A minibinder against a putative pterin-4-alpha-carbinolamine dehydratase

The starting design is a 63-residue minibinder that lays one strand alongside a strand of its target, a putative pterin-4-alpha-carbinolamine dehydratase from a Thermoproteota archaeon. All structures and changes in binding described here are computed, not measured.

Target sequence: MVKLSETEINERLKELKNWRKEDNYLVRNLQFDDFVSAVNFINKIVPISEELEHHPDIELKDYNKLTIKLTTHDEGGITELDFILAKKIEDIVSSAK

Starting design: MKITLEELLRRMPRGEEILAKLSREEKERIKREIAEFFREHSPWEAVEVGFEKGSLRIILRYR

In the binder's second strand, Leu56, Ile58 and Leu60 form backbone hydrogen bonds with target Asp62, Leu60 and Ile58, respectively. Binder Phe37, Phe38 and Trp44 cover a hydrophobic surface that includes target Phe35, Val39, Ile42 and Val46, while the binder's first helix meets target Phe35 and Tyr63. Each design mutates the parent sequence, meaning the best binder so far.

With P43L+L56M+I58K, predicted binding suffers badly. In the parent sequence, Pro43 rests on target Val46, while Leu56 and Ile58 belong to the paired strand. The variant has no reliable docked structure. Putting a charged lysine against target Leu60 is a plausible cause, though the three mutations cannot be separated.

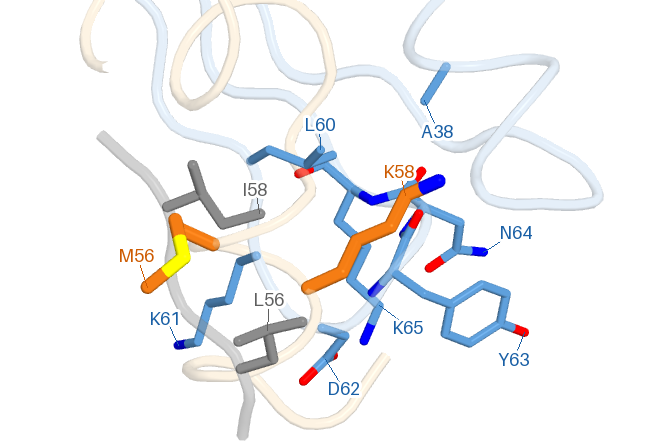
L56M+I58K laid onto the parent pose near target Leu60 and Asp62, with old side chains gray, new ones orange and target residues blue. Each close-up shows one of several predicted models, with close polar atoms joined by dashes; the text goes by what most predictions agree on, which may be fewer bonds.

If I58R+R61Q is applied, binding is expected to drop sharply. Binder Arg61 has no consistent partner in the parent sequence, whereas Ile58 lies against target Leu60. The new contacts are uncertain, but a positive charge again replaces that isoleucine, which suggests a poor match for its nonpolar surroundings.

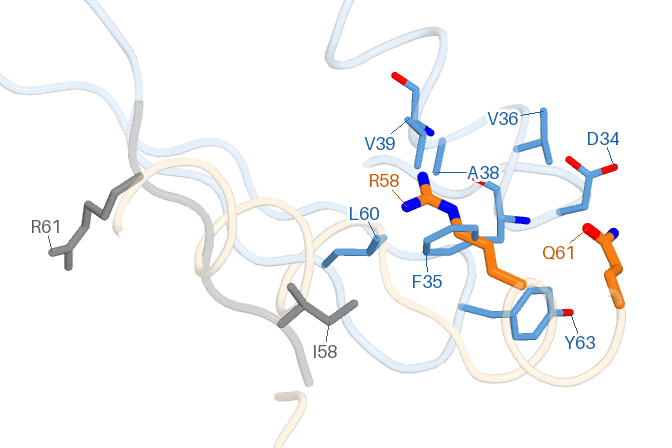
I58R+R61Q laid onto the parent pose, with target Phe35, Val39 and Leu60.

P13W+W44S is strongly unfavorable for predicted binding. Binder Pro13, in the first helix, touches target Tyr63, and binder Trp44, in the first strand, occupies a patch formed by target Ile42, Val46, Pro56 and Ile58. The variant cannot be placed with confidence. Serine is probably too small and polar for that patch, and the added bulk at position 13 may also matter.

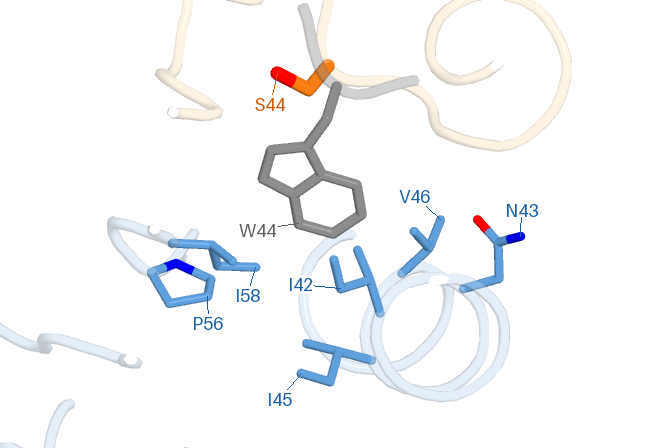
W44S among target Ile42, Val46, Pro56 and Ile58.

The binder is next modified through F37Y, and its predicted affinity holds steady. Tyrosine in the second helix covers target Phe35 and Val39 just as phenylalanine does. Elsewhere, binder Ser42 gains a hydrogen bond to target Asn43, and binder Trp44 loses touch with target Val46. The hydroxyl seems tolerated, but the mutation is not kept.

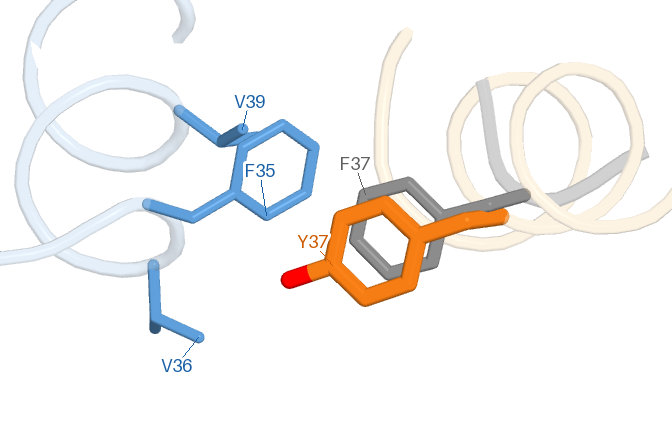
F37Y beside target Phe35, Val36 and Val39.

As for F37L, modelled binding suffers. Leucine keeps the position hydrophobic, yet no dependable bound arrangement emerges. Since tyrosine is tolerated, target Phe35 and Val39 appear to prefer the broad face of an aromatic ring to a smaller, branched side chain.

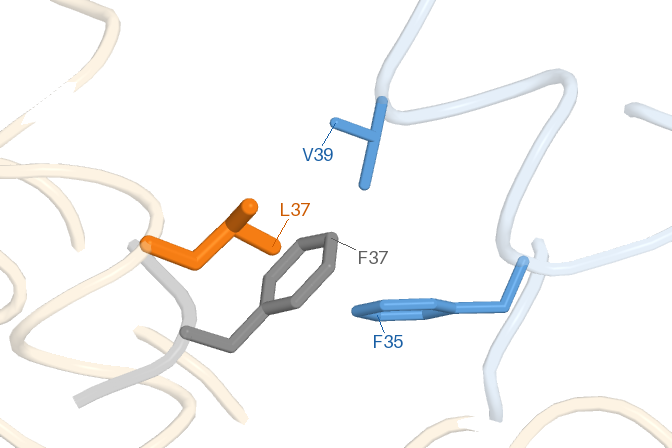
F37L beside target Phe35 and Val39.

If G54R+L60D is applied, computed binding goes far down. Binder Gly54, in a loop, only grazes target Asp62, but binder Leu60 sits against target Ile42 and Ile58. The variant's placement is unresolved. Burying aspartate among those isoleucines would be costly, and losing glycine could also strain the loop.

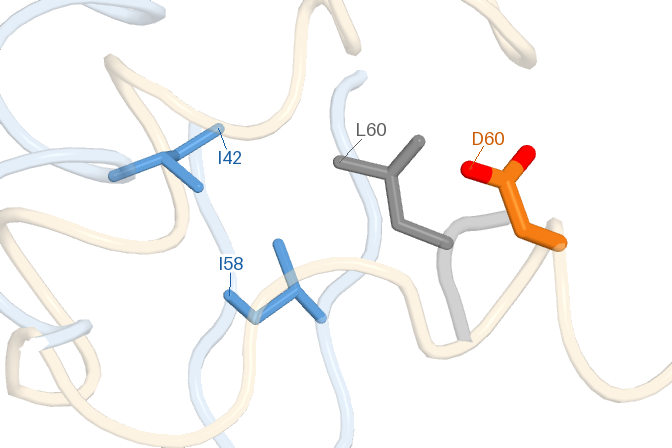
L60D laid onto the parent pose, with target Ile42 and Ile58.

L60F+Y62R is highly unfavorable for modelled binding. Besides enlarging binder Leu60, it removes Tyr62, which lies against target Glu50 and His55 and hydrogen-bonds to the glutamate. Arginine could in principle pair with that acid, but no convincing complex is predicted. Crowding at position 60, loss of the ring at 62, or both may be responsible.

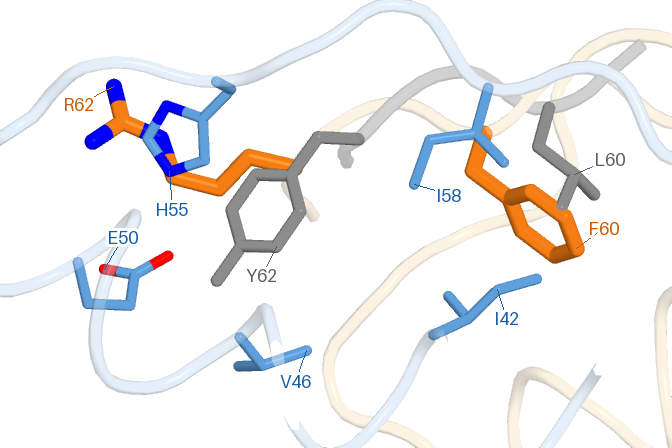
L60F+Y62R with target Ile42, Glu50, His55 and Ile58.

When the binder is modified through S55H+L56Y+R57Y, its predicted affinity falls. In the parent sequence, Ser55 hydrogen-bonds to target Asp62, Leu56 leans on the same residue, and Arg57 forms a salt bridge with target Glu59. Three consecutive rings may fit this stretch of strand poorly, and tyrosine cannot supply the charge, but the pose is too uncertain to tell.

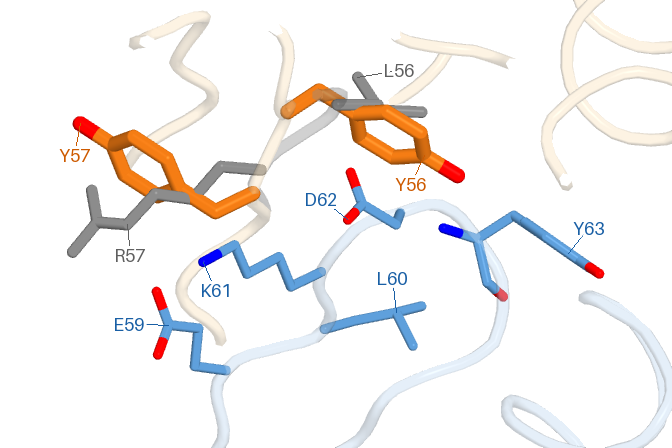
L56Y+R57Y along target Glu59 to Tyr63.

In the case of F38L, predicted binding weakens. Binder Phe38 shares target Phe35 and Val39 with its helical neighbor Phe37, and the leucine variant has no well-defined position on the target. This single mutation suggests that hydrophobicity alone is insufficient here too, and that the size or shape of the ring matters.

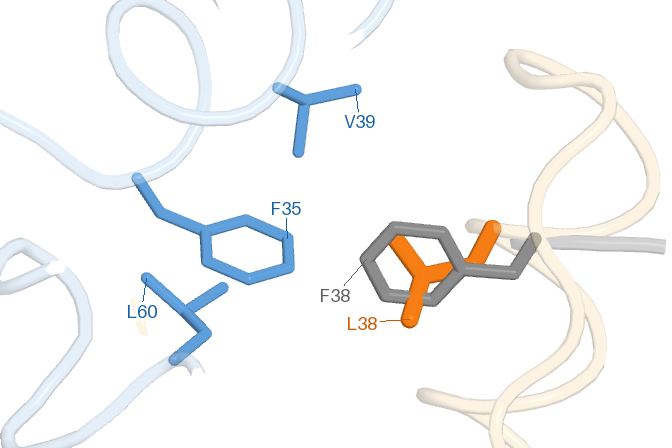
F38L with target Phe35, Val39 and Leu60.

If F38I+S42A+S55A is applied, binding is expected to fall steeply. The ring at binder position 38 is lost again, along with the hydroxyls of Ser42, which brushes target Asn43, and Ser55, which bonds to target Asp62. No new contacts can be trusted. The result agrees with F38L, although the serines may contribute.

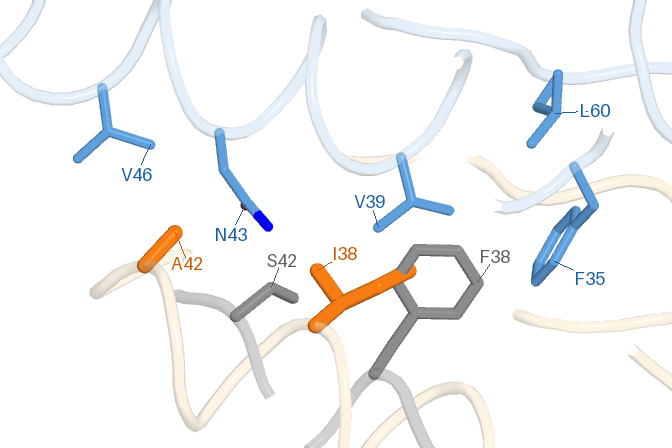
F38I+S42A with target Phe35, Val39 and Asn43.

T4D+Y62R is unfavorable for computed binding. Binder Thr4 makes no lasting contact, so the likelier cause is the removal of Tyr62 from target Glu50 and His55. With two mutations and no reliable model of the complex, that remains an inference.

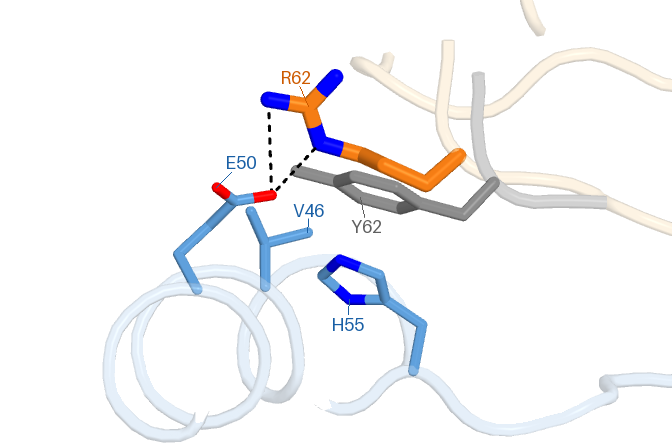
Y62R near target Val46, Glu50 and His55.

Modified through F38Y+L56F, the binder loses a great deal of predicted affinity. One mutation adds a hydroxyl to the ring facing target Phe35 and Val39, and the other adds bulk beside target Asp62. Either a buried polar group or crowding along the strand could explain why the variant finds no clear pose.

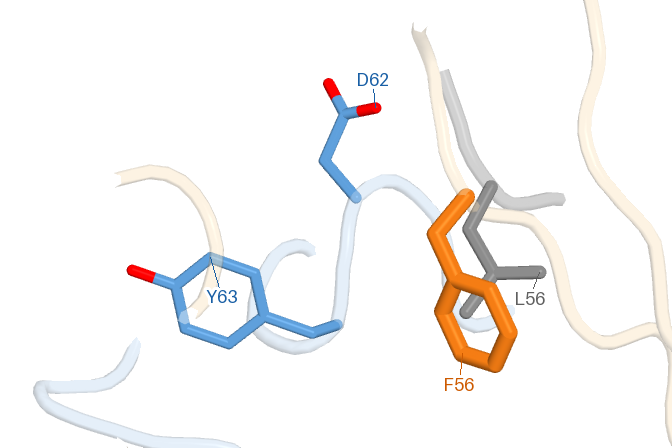
L56F beside target Asp62 and Tyr63.

With W44F, predicted binding improves. Phenylalanine reaches the same target residues as tryptophan: Ile42, Val46, Pro56 and Ile58. In addition, binder Met12 now meets target Asp62, binder Ile59 meets target Glu59, and binder Ser42 hydrogen-bonds to target Asn43. The smaller ring may let the binder settle more closely while still covering the patch, as serine presumably cannot. This design becomes the parent sequence.

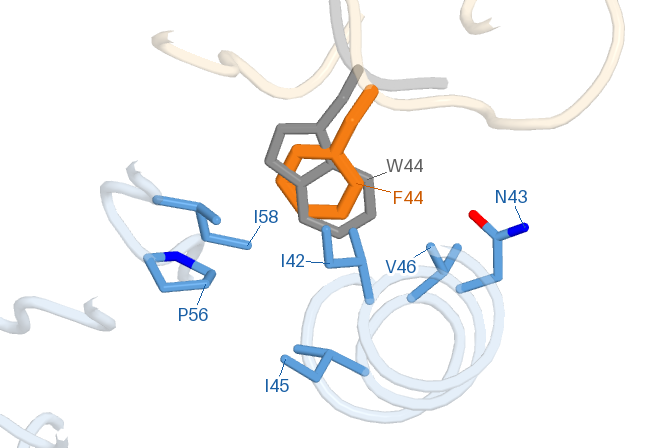
W44F among target Ile42, Val46, Pro56 and Ile58.

If P13K+A35I is applied, modelled binding goes up greatly. Binder Lys13 retains the contact with target Tyr63 and also reaches target Asp34, forming a salt bridge. Binder Ile35, in the second helix, has no regular target contact, so any effect it has is probably through the fold. Binder Leu9 picks up target Tyr63, and binder Leu56 trades its packing against target Asp62 for another hydrogen bond. Binder Ser55 loses its bond to that aspartate, and binder Ile58 its packing against target Leu60. Neither mutation is isolated, and both are carried forward.

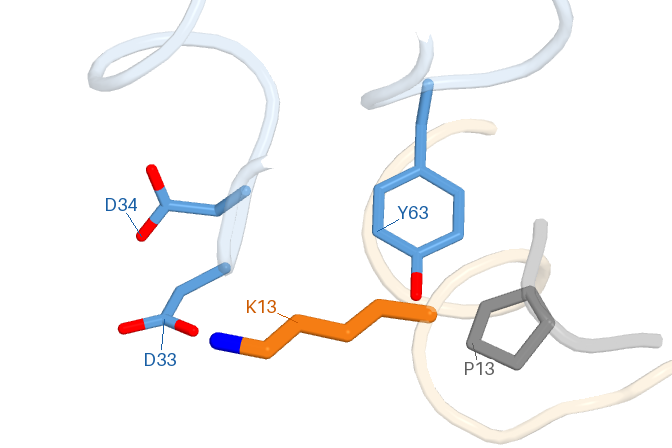
P13K with target Asp33, Asp34 and Tyr63, the old binder laid onto the new pose.

L19P+A46P+V49I is neutral for predicted binding. Binder Leu19, in a loop, gives up a marginal contact with target Asp62, and the two first-strand positions engage the target neither before nor after. Binder Ser55 regains its bond to target Asp62 but leaves target Lys61, while binder Lys13 lets go of target Asp34. That salt bridge may therefore not explain the preceding gain by itself. The parent sequence stays.

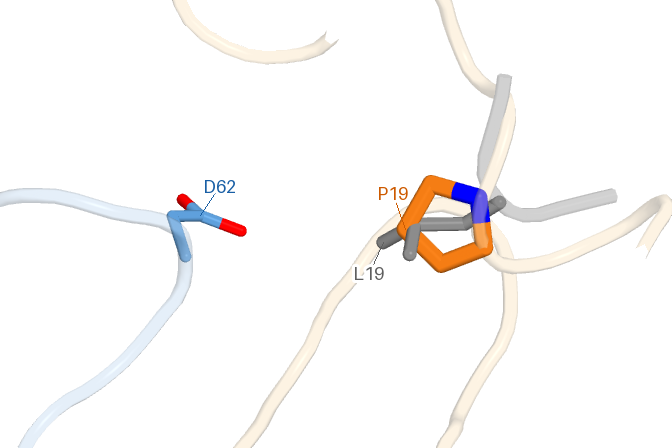
L19P near target Asp62.

The binder is modified through K2N+T4N, and its computed affinity is about unchanged. Neither loop position holds on to the target in either form, which fits the indifference to these polar swaps. Binder Arg57 loses its packing against target Glu59 at no evident cost. The mutations are not kept.

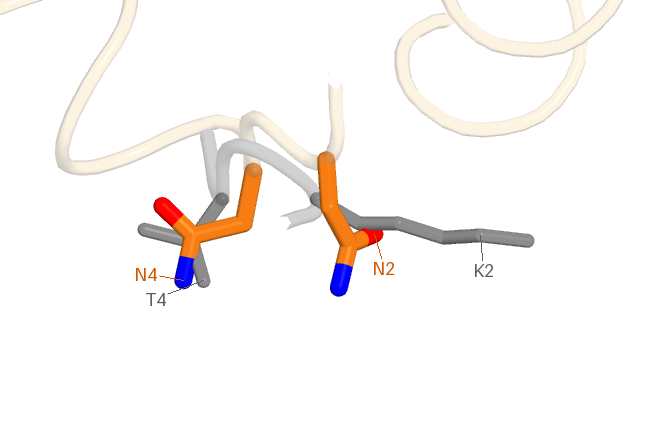
K2N+T4N, with no target residue close enough to be drawn.

With I18V+E26D+F37Y, predicted binding improves. Binder Val18, in a loop, and Asp26, in the second helix, lack persistent target contacts, like the residues they replace. Tyr37 covers target Phe35 and Val39 as phenylalanine does. The contacts do not explain the gain, and since F37Y alone is neutral in the starting design, it cannot simply take the credit. All three mutations enter the parent sequence.

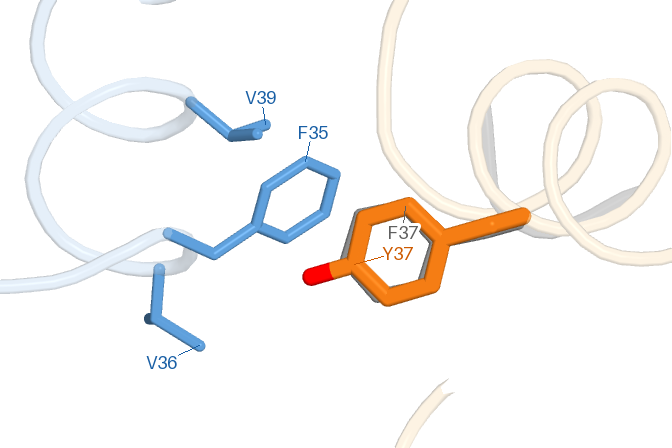
F37Y with target Phe35, Val36 and Val39.

If L19I is applied, binding is expected to stay flat. Isoleucine loses the faint contact with target Asp62, as proline does, and the salt bridge from binder Lys13 to target Asp34 again disappears without a clear penalty. The parent sequence is retained.

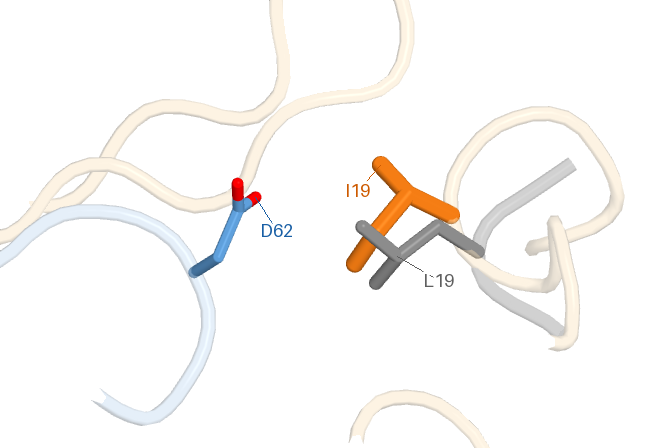
L19I near target Asp62.

I59M+L60I+Y62I is unfavorable for predicted binding. Binder Met59 still lies against target Glu59, and binder Ile60 keeps its backbone bond and packing with target Ile58 while adding target Leu60. Binder Ile62 touches target His55 but lacks tyrosine's contact with target Val46 and its hydrogen bond to target Glu50. Binder Phe44 also slips off target Pro56. The losses point toward position 62, though it is not tested alone, and the design is set aside.

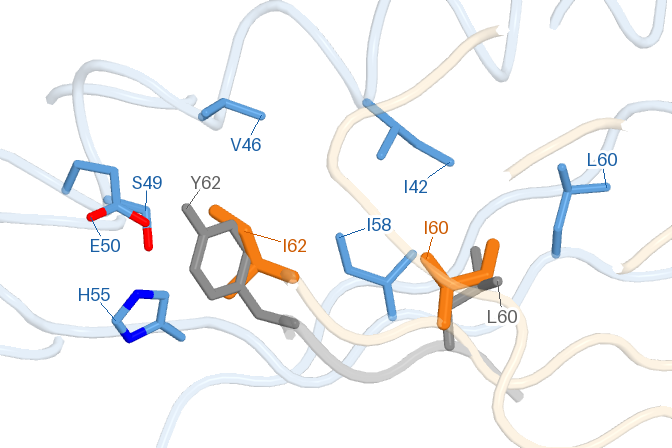
L60I+Y62I with target Val46, Glu50, His55, Ile58 and Leu60.

The best design overall carries P13K+I18V+E26D+A35I+F37Y+W44F. It has a confidently modelled interface and is predicted to bind far better than the starting design.

Final design: MKITLEELLRRMKRGEEVLAKLSREDKERIKREIIEYFREHSPFEAVEVGFEKGSLRIILRYR

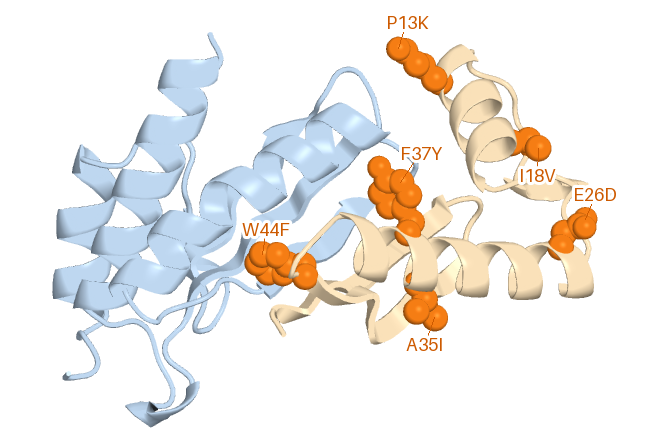
The whole final complex, with the target pale blue, the binder pale orange and side chains that differ from the start as orange spheres.

The predictions favor a binder that pairs its strand with target Ile58, Leu60 and Asp62 and covers the adjoining hydrophobic surface with rings. Against target Phe35 and Val39, they favor phenylalanine or tyrosine at binder position 37 and phenylalanine at 38. At binder position 44, phenylalanine is preferred to tryptophan, the only gain traced to a single mutation. Aliphatic side chains appear to suit binder positions 56, 58 and 60, and tyrosine at 62 offers both a ring for target His55 and a hydrogen bond for target Glu50.

Around this core, the best model sets binder Lys13, Arg57 and Arg61 against target Asp34, Glu59 and Asp57, respectively, although the first of these salt bridges seems dispensable. The predictions argue against leucine at binder position 37 or 38. Less directly, because these mutations come in combinations, they also argue against charge at 58 or 60, a small polar residue at 44, an aromatic ring at 56 and the loss of tyrosine at 62.